Target, a DUF309 domain-containing protein from Rhodobacterales: MRHALPPHAYIPGQTQRHNEAQFDEIISSIPSVIDFETLQTLSAFHTALNYMQHGFHWEAHEILEAIWMNTAQNSIERLFSQCIIHLANANLKHIMKRETATQKIMAQANALSAEIGRRAPDSLAVTEIQKLFSKHAL

Starting design, a 64-residue minibinder: MSEKERREFRRDFRRRLRRAKRHLRRKGASEEQIKEEFKEYFKYFPDFFDIDDAEEIFEEVLRE

Here is the predicted structure of the unmutated complex.
């Protein structure tokens, strides 16, 4: 793990927003072209997963969005990173007691997971997304 | 959603869109490529941000 947990979890309406520059160092480390195998090696990616594990869902979304932006449109890695963003976002809404939003976002995550399975059956992406669902799906 | 939560999500939505636009421009994206990326954001972000003026903010940032 290259980067420490933030000083607190940002939960909109409940806790303080982070400084806008809080994640700049992590985000600046993200390469400009990310395919699926590169994604699996990034310290930023593993930091985001560690954030999710510890309840830092908004913060994980921040990092994952930056990763997502450096993936190609319509790529497996774009679907994969988007799916994880939905998992983080659903968990944040769940913590906020926003169950309608939670359910809508989980439906988006489920749909992307199914699409990954259709486009790349038997792939590492399917295996890895299933592991993340077992940890984070609601 | 409380008014405070809504204000925080609006501020954050605008900030993320501006960052995305700056990022794409630094990478040499054309205005059309930026529009396509923003369309994907629009499909994704309204459910998370749950703000009633998301489309207005989206268009405002796109025009900047």
């Amino acid at each position: 793990m290259r980067h420490a947990l933030p000083p607190h979890a940002y939960i909109p309406g409940q806790t303080q927003r982070h400084n806008e520059a809080q994640f700049d160092e992590i985000i600046s480390s993200i390469p400009s072209v990310i395919d699926f195998e590169t994604l699996q090696t990034l310290s930023a990616f593993h930091t985001a997963l560690n954030y999710m594990q510890h309840g830092f869902h908004w913060e994980a979304h921040e990092i994952l969005e930056a990763i997502w932006m450096n993936t190609a449109q319509n790529s497996i890695e774009r679907l994969f990173s988007q799916c994880i963003i939905h998992l983080a976002n659903a968990n944040l809404k769940h913590i906020m007691k926003r169950e309608t939003a939670t359910q809508k976002i989980m439906a988006q995550a489920n749909a992307l997971s199914a699409e990954i399975g259709r486009r790349a059956p038997d792939s590492l992406a399917v295996t890895e997304i299933q592991k993340l669902f077992s940890k984070h799906a609601l | 959603m409380s008014e405070k939560e809504r204000r925080e999500f609006r501020r954050d939505f605008r900030r993320r869109l501006r960052r995305a636009k700056r990022h794409l421009r630094r990478k040499g994206a054309s205005e059309e490529q930026i529009k396509e990326e923003f369309k994907e954001y629009f499909k994704y972000f309204p459910d998370f941000f749950d703000i009633d003026d998301a489309e207005e903010i989206f268009e405002e940032v796109l025009r900047e």

The site was largely helical. The binder's first helix faced target Tyr10, Arg17 and Trp58 and the acidic pair Glu62 and Glu65. Its second helix lay against target Trp68, and the following loop reached target His61, Asn89 and Lys93. None of these binders was made or assayed; all structures and binding effects are predictions. Each mutant was built on and compared with the reference, the best design up to that point.

With p.Phe48Leu, the modelled interface deteriorated sharply. In the binder's loop, Phe48 had nestled among target His61, Asn89, Leu92, Lys93 and Ile105. Leucine kept the backbone hydrogen bond to Lys93 but rested only against Asn89 and Ile105, suggesting that it was too small for the space.

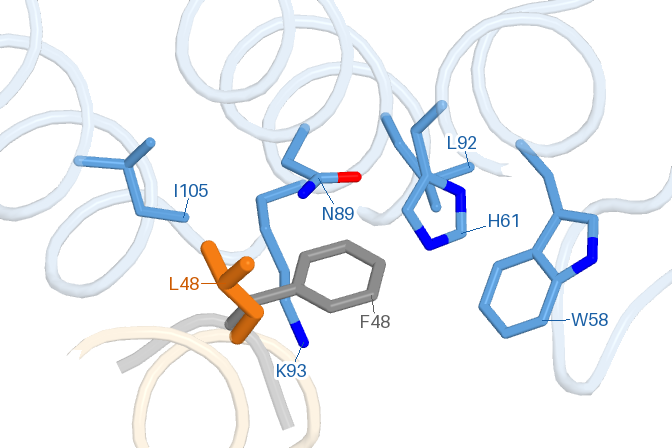
Binder p.Phe48Leu, with the old side chain gray, the new one orange, and target residues including His61, Asn89 and Leu92 blue. These views use one predicted model apiece and draw its polar contacts as dashes; the text follows the consensus of the predictions, so the two can differ.

The second-helix mutation p.Tyr44Leu was predicted to be harmless, though no real gain. Tyrosine had touched target Gln82 and His86. Leucine traded His86 for Trp68 and Ile85, and its backbone hydrogen-bonded to His61 and Asn89. Losses elsewhere, including the salt bridge from binder Glu40 to target Arg78, may have offset this. The reference kept Tyr44.

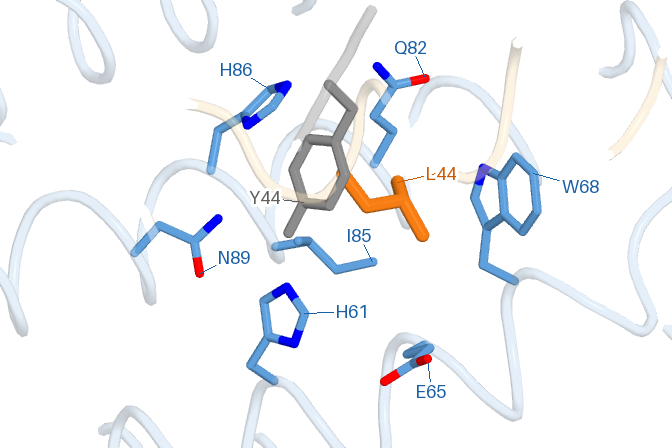
Binder p.Tyr44Leu beside target Trp68, Gln82, Ile85 and His86.

Mutant p.Phe45Gln underperformed in silico. This loop residue exchanged ring packing against target His61 for a hydrogen bond, and binder Phe48 also lost touch with that histidine. A polar link was apparently a poor substitute for covering His61 with nonpolar surface.

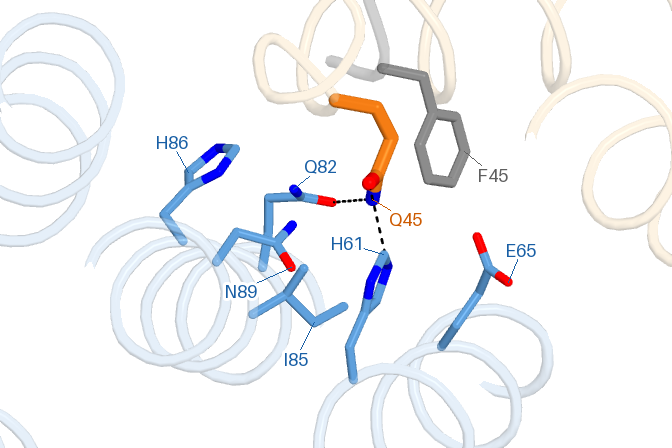
Binder p.Phe45Gln with target His61, Glu65 and Asn89.

The calculation disfavored p.Arg16Tyr. From the first helix, arginine had formed salt bridges with target Glu62 and Glu65 and a hydrogen bond with His61. Tyrosine lay against Trp58, His61 and Glu62 and hydrogen-bonded to the last, but left Glu65 behind, a plausible source of the penalty.

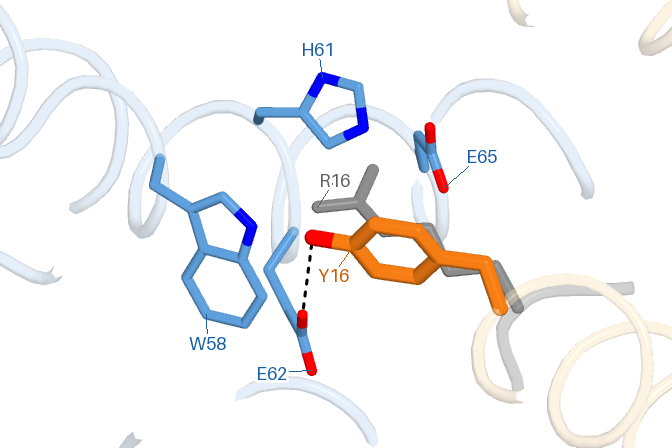
Binder p.Arg16Tyr facing target Trp58, His61, Glu62 and Glu65.

After p.Lys4His, the modelled interaction was essentially unchanged, and the reference stood. Lys4, early in the binder's first helix, had only grazed target Gly13, and histidine found no lasting partner. A new salt bridge between binder Asp47 and target Lys104 brought no evident benefit.

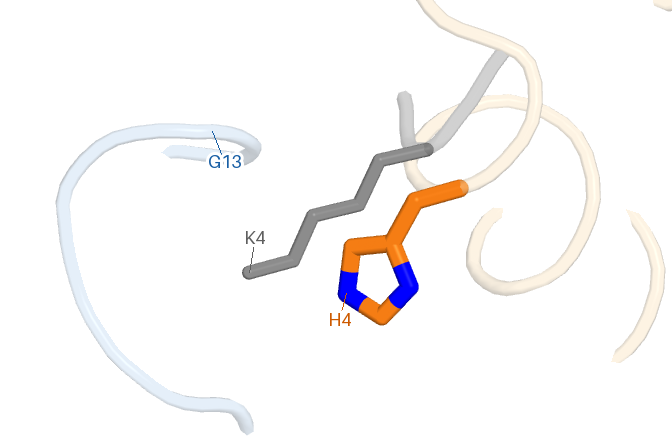
Binder p.Lys4His near target Gly13.

Mutant p.Arg16Asn performed about as well as the reference in silico and was not adopted. The arginine's salt bridges gave way to hydrogen bonds with the same target residues, Glu62 and Glu65, while binder Asp12 gained a hydrogen bond to target Tyr10. Positive charge seemed dispensable here if both carboxylates stayed engaged.

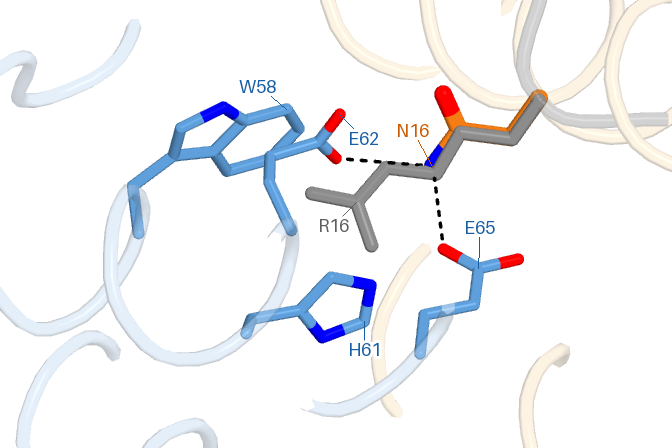
Binder p.Arg16Asn with target Trp58, His61, Glu62 and Glu65.

The modelled interaction got weaker with p.Arg16Ser. The short hydroxyl side chain reached target Glu62 but not Glu65. Serine and tyrosine thus shared a deficit that arginine and asparagine avoided, supporting the inference that binder position 16 needed to reach Glu65 as well.

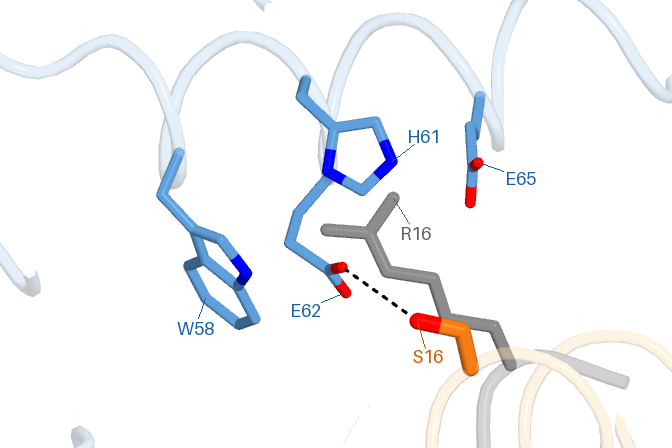
Binder p.Arg16Ser opposite target Trp58, His61, Glu62 and Glu65.

The double mutant p.Arg25Lys + p.Phe49Tyr was favored by the calculation and became the reference. Binder position 25, in the first helix, had no persistent target contact before or after. In the loop, Tyr49 just brushed target His61, where phenylalanine had lacked a stable partner. Binder Glu8 gained contact with target Pro12, and binder Arg16 with target Trp58. These small shifts did not clearly explain the gain, and neither mutation could be credited alone.

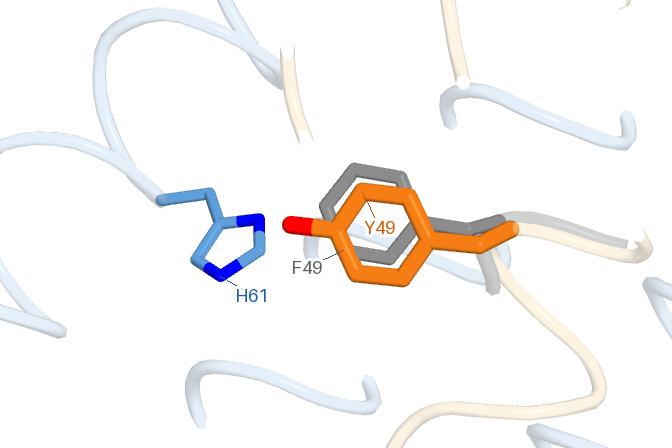
Binder p.Phe49Tyr near target His61.

Next, p.Phe48Val was predicted to be very harmful. Of the target residues that had surrounded the ring, valine touched only Asn89, and the backbone hydrogen bond to Lys93 disappeared. As with leucine, a smaller aliphatic side chain appeared unable to fill this pocket.

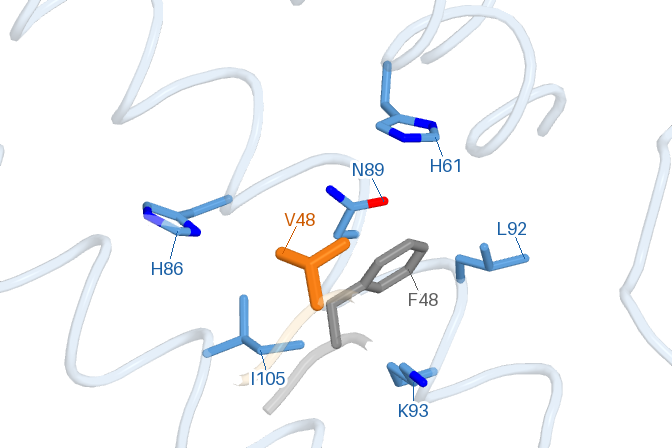
Binder p.Phe48Val among target His61, Asn89, Leu92, Lys93 and Ile105.

With p.Arg19Tyr, the modelled interface deteriorated. This first-helix arginine had paired with target Glu62 and Glu65, whereas tyrosine leaned on target Ile27 and Met69. Binder Arg16 also lost its hydrogen bond to target His61. The new nonpolar contact probably did not repay the loss of a countercharge at the acidic patch.

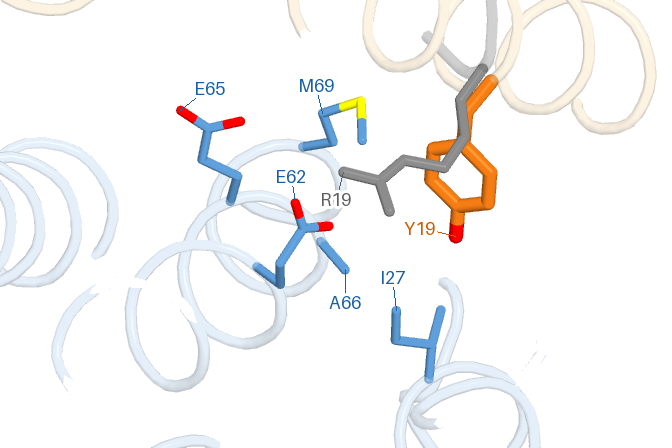
Binder p.Arg19Tyr with target Ile27, Glu62, Glu65 and Met69.

Mutant p.Glu8Phe outperformed the reference in silico and replaced it. In the first helix, glutamate had made a hydrogen bond to target Tyr10 and a salt bridge to Arg17. Phenylalanine instead settled against Tyr10, Arg17 and Trp58, whose aromatic and guanidinium faces likely suited a flat hydrophobic ring. Binder Phe9 gained contact with target Tyr10, and binder Arg11 paired with target Glu20, although binder Glu5 lost its salt bridge to target Arg98.

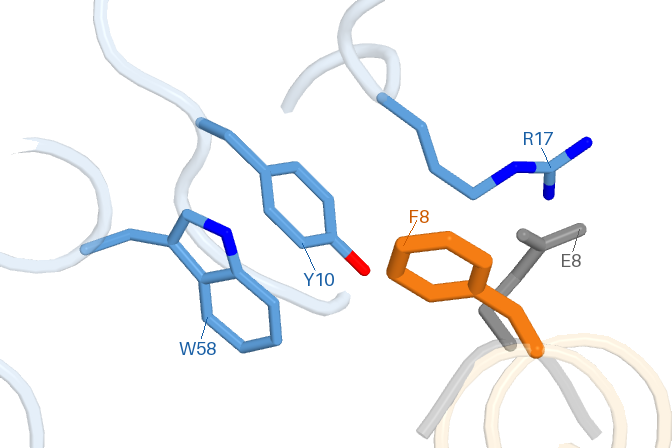
Binder p.Glu8Phe beside target Tyr10, Arg17 and Trp58, with the old binder laid onto the new pose.

At the same position, p.Phe8Gln made the modelled interaction much weaker. Glutamine hydrogen-bonded to the backbone of target Gly13 and gave up the packing against Tyr10, Arg17 and Trp58. The contacts just gained by binder Phe9 and Arg11 vanished too. Both polar residues examined here had fared worse than phenylalanine, consistent with a patch that rewarded nonpolar burial.

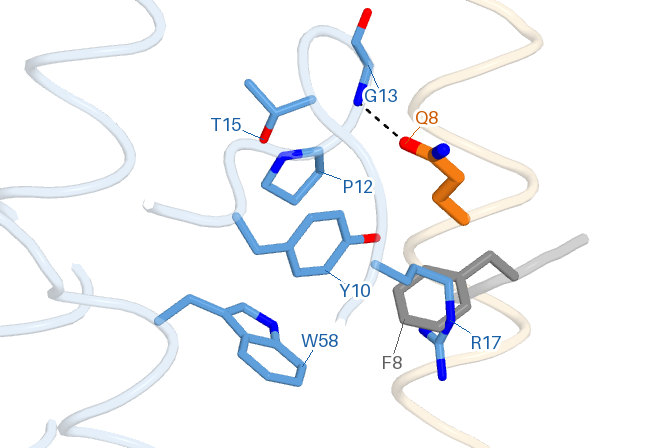
Binder p.Phe8Gln with target Tyr10, Gly13, Arg17 and Trp58.

The second-helix mutation p.Tyr41Met was disfavored by the calculation. Methionine preserved contact with target Trp68 and Met69 but lost the tyrosine's packing and hydrogen bond with Glu65. Binder Phe45 also came away from target His61. Tyrosine presumably fitted because it offered both a ring and a hydroxyl where nonpolar and acidic surfaces met.

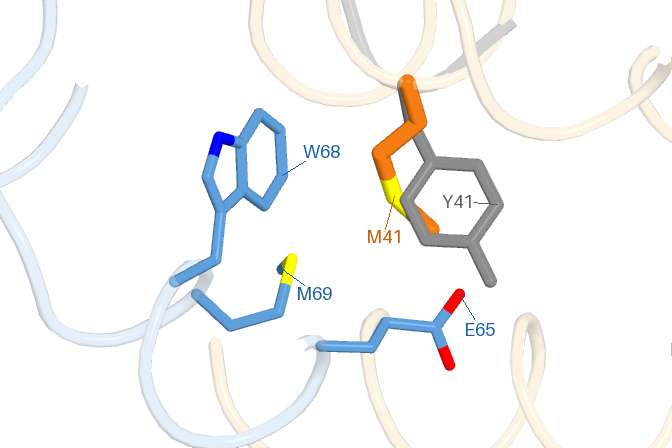
Binder p.Tyr41Met against target Glu65, Trp68 and Met69.

The pair p.Lys4Glu + p.Phe8Trp underperformed by a wide margin in silico. Binder Lys4 had by then sat near the like-charged target Arg17, and glutamate made no stable contact. Tryptophan met the same target residues as phenylalanine, but binder Phe9 lost target Tyr10 and Trp58, and binder Arg11 lost target Glu20. The larger ring may have displaced its neighbors, though its effect could not be separated from that of the charge reversal.

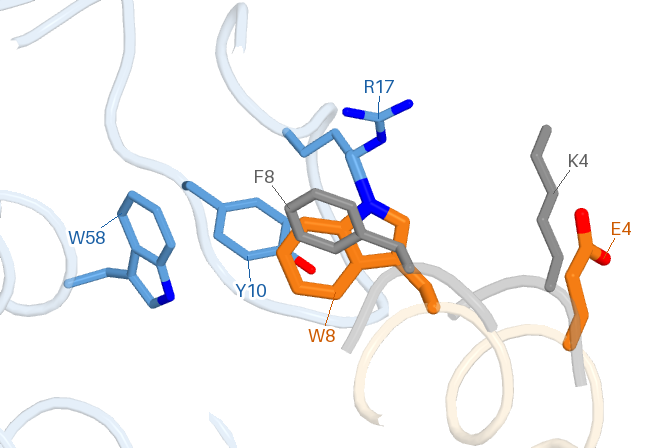
Binder p.Lys4Glu + p.Phe8Trp with target Tyr10, Arg17 and Trp58.

The calculation strongly disfavored p.Arg15Lys + p.Phe48Trp. In the first helix, Arg15 had formed a salt bridge with target Glu62. Lysine paired with target Glu20 instead, close to the positive Arg17, while binder Arg11 lost its own bridge to that glutamate. In the loop, tryptophan retained most of the phenylalanine's contacts but missed target Leu92. Either the rearranged charges or the bulkier ring could have been responsible.

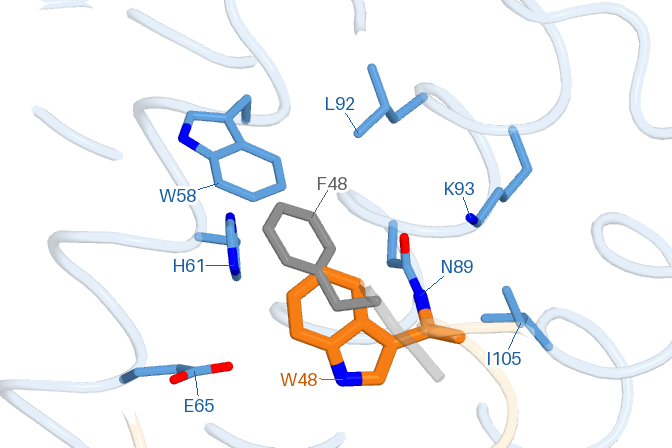
Binder p.Phe48Trp among target Trp58, His61, Asn89, Leu92 and Lys93.

When p.Tyr44Leu was made on the current reference, the modelled interface improved, and the mutation was kept. Leucine again left target His86, this time fitting against Glu65, Trp68, Gln82 and Ile85, with a backbone hydrogen bond to His61. Binder Pro46 took up contact with target His86, and binder Glu37 with target Trp68, although binder Glu40 again lost its salt bridge. The branched side chain probably suited the nonpolar surface of target Trp68 and Ile85. Since similar contacts had earlier brought no gain, the benefit seemed to depend on the intervening mutations, in a way the contacts did not settle.

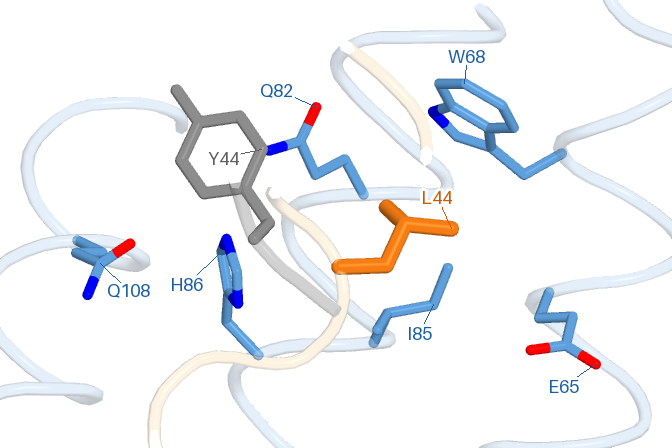
Binder p.Tyr44Leu with target Glu65, Trp68, Gln82, Ile85 and His86.

The best design carried p.Glu8Phe + p.Arg25Lys + p.Tyr44Leu + p.Phe49Tyr. It far outperformed the starting design in silico, and its interface was predicted with confidence.

Final sequence: MSEKERRFFRRDFRRRLRRAKRHLKRKGASEEQIKEEFKEYFKLFPDFYDIDDAEEIFEEVLRE

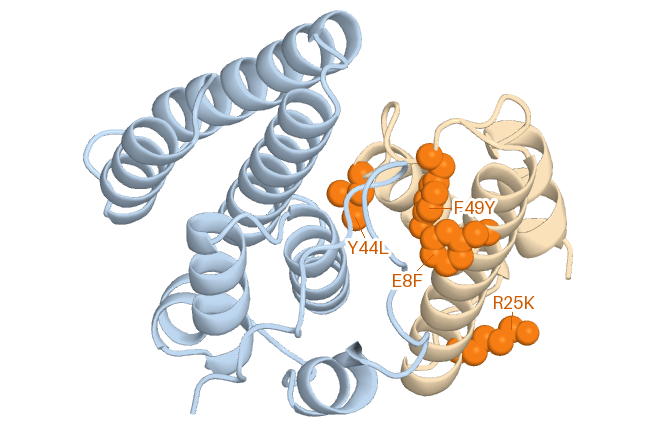
The whole final complex, with the target pale blue, the binder pale orange, and side chains that differ from the start as orange spheres.

Overall, the predictions favored a binder with aromatic anchors around a polar center. Phenylalanine was preferred at binder position 8, against target Tyr10, Arg17 and Trp58, and at binder position 48, against target Trp58, His61 and Asn89. Binder Phe45 added cover over target His61. The target's Glu62 and Glu65 were well served by arginine at binder position 19 and by a donor reaching both from position 16, either arginine or asparagine. Around target Trp68, the calculation favored binder Tyr41, which also hydrogen-bonded to target Glu65, and, in the later background, binder Leu44. Binder Lys25 and Tyr49 were supported only as a pair.

The predictions argued against smaller aliphatic residues at binder position 48, polar replacements for the rings at 8 and 45, and mutations at 16, 19 or 41 that abandoned target Glu65. Tryptophan at binder position 8 or 48 also looked risky, though each was seen only alongside another mutation.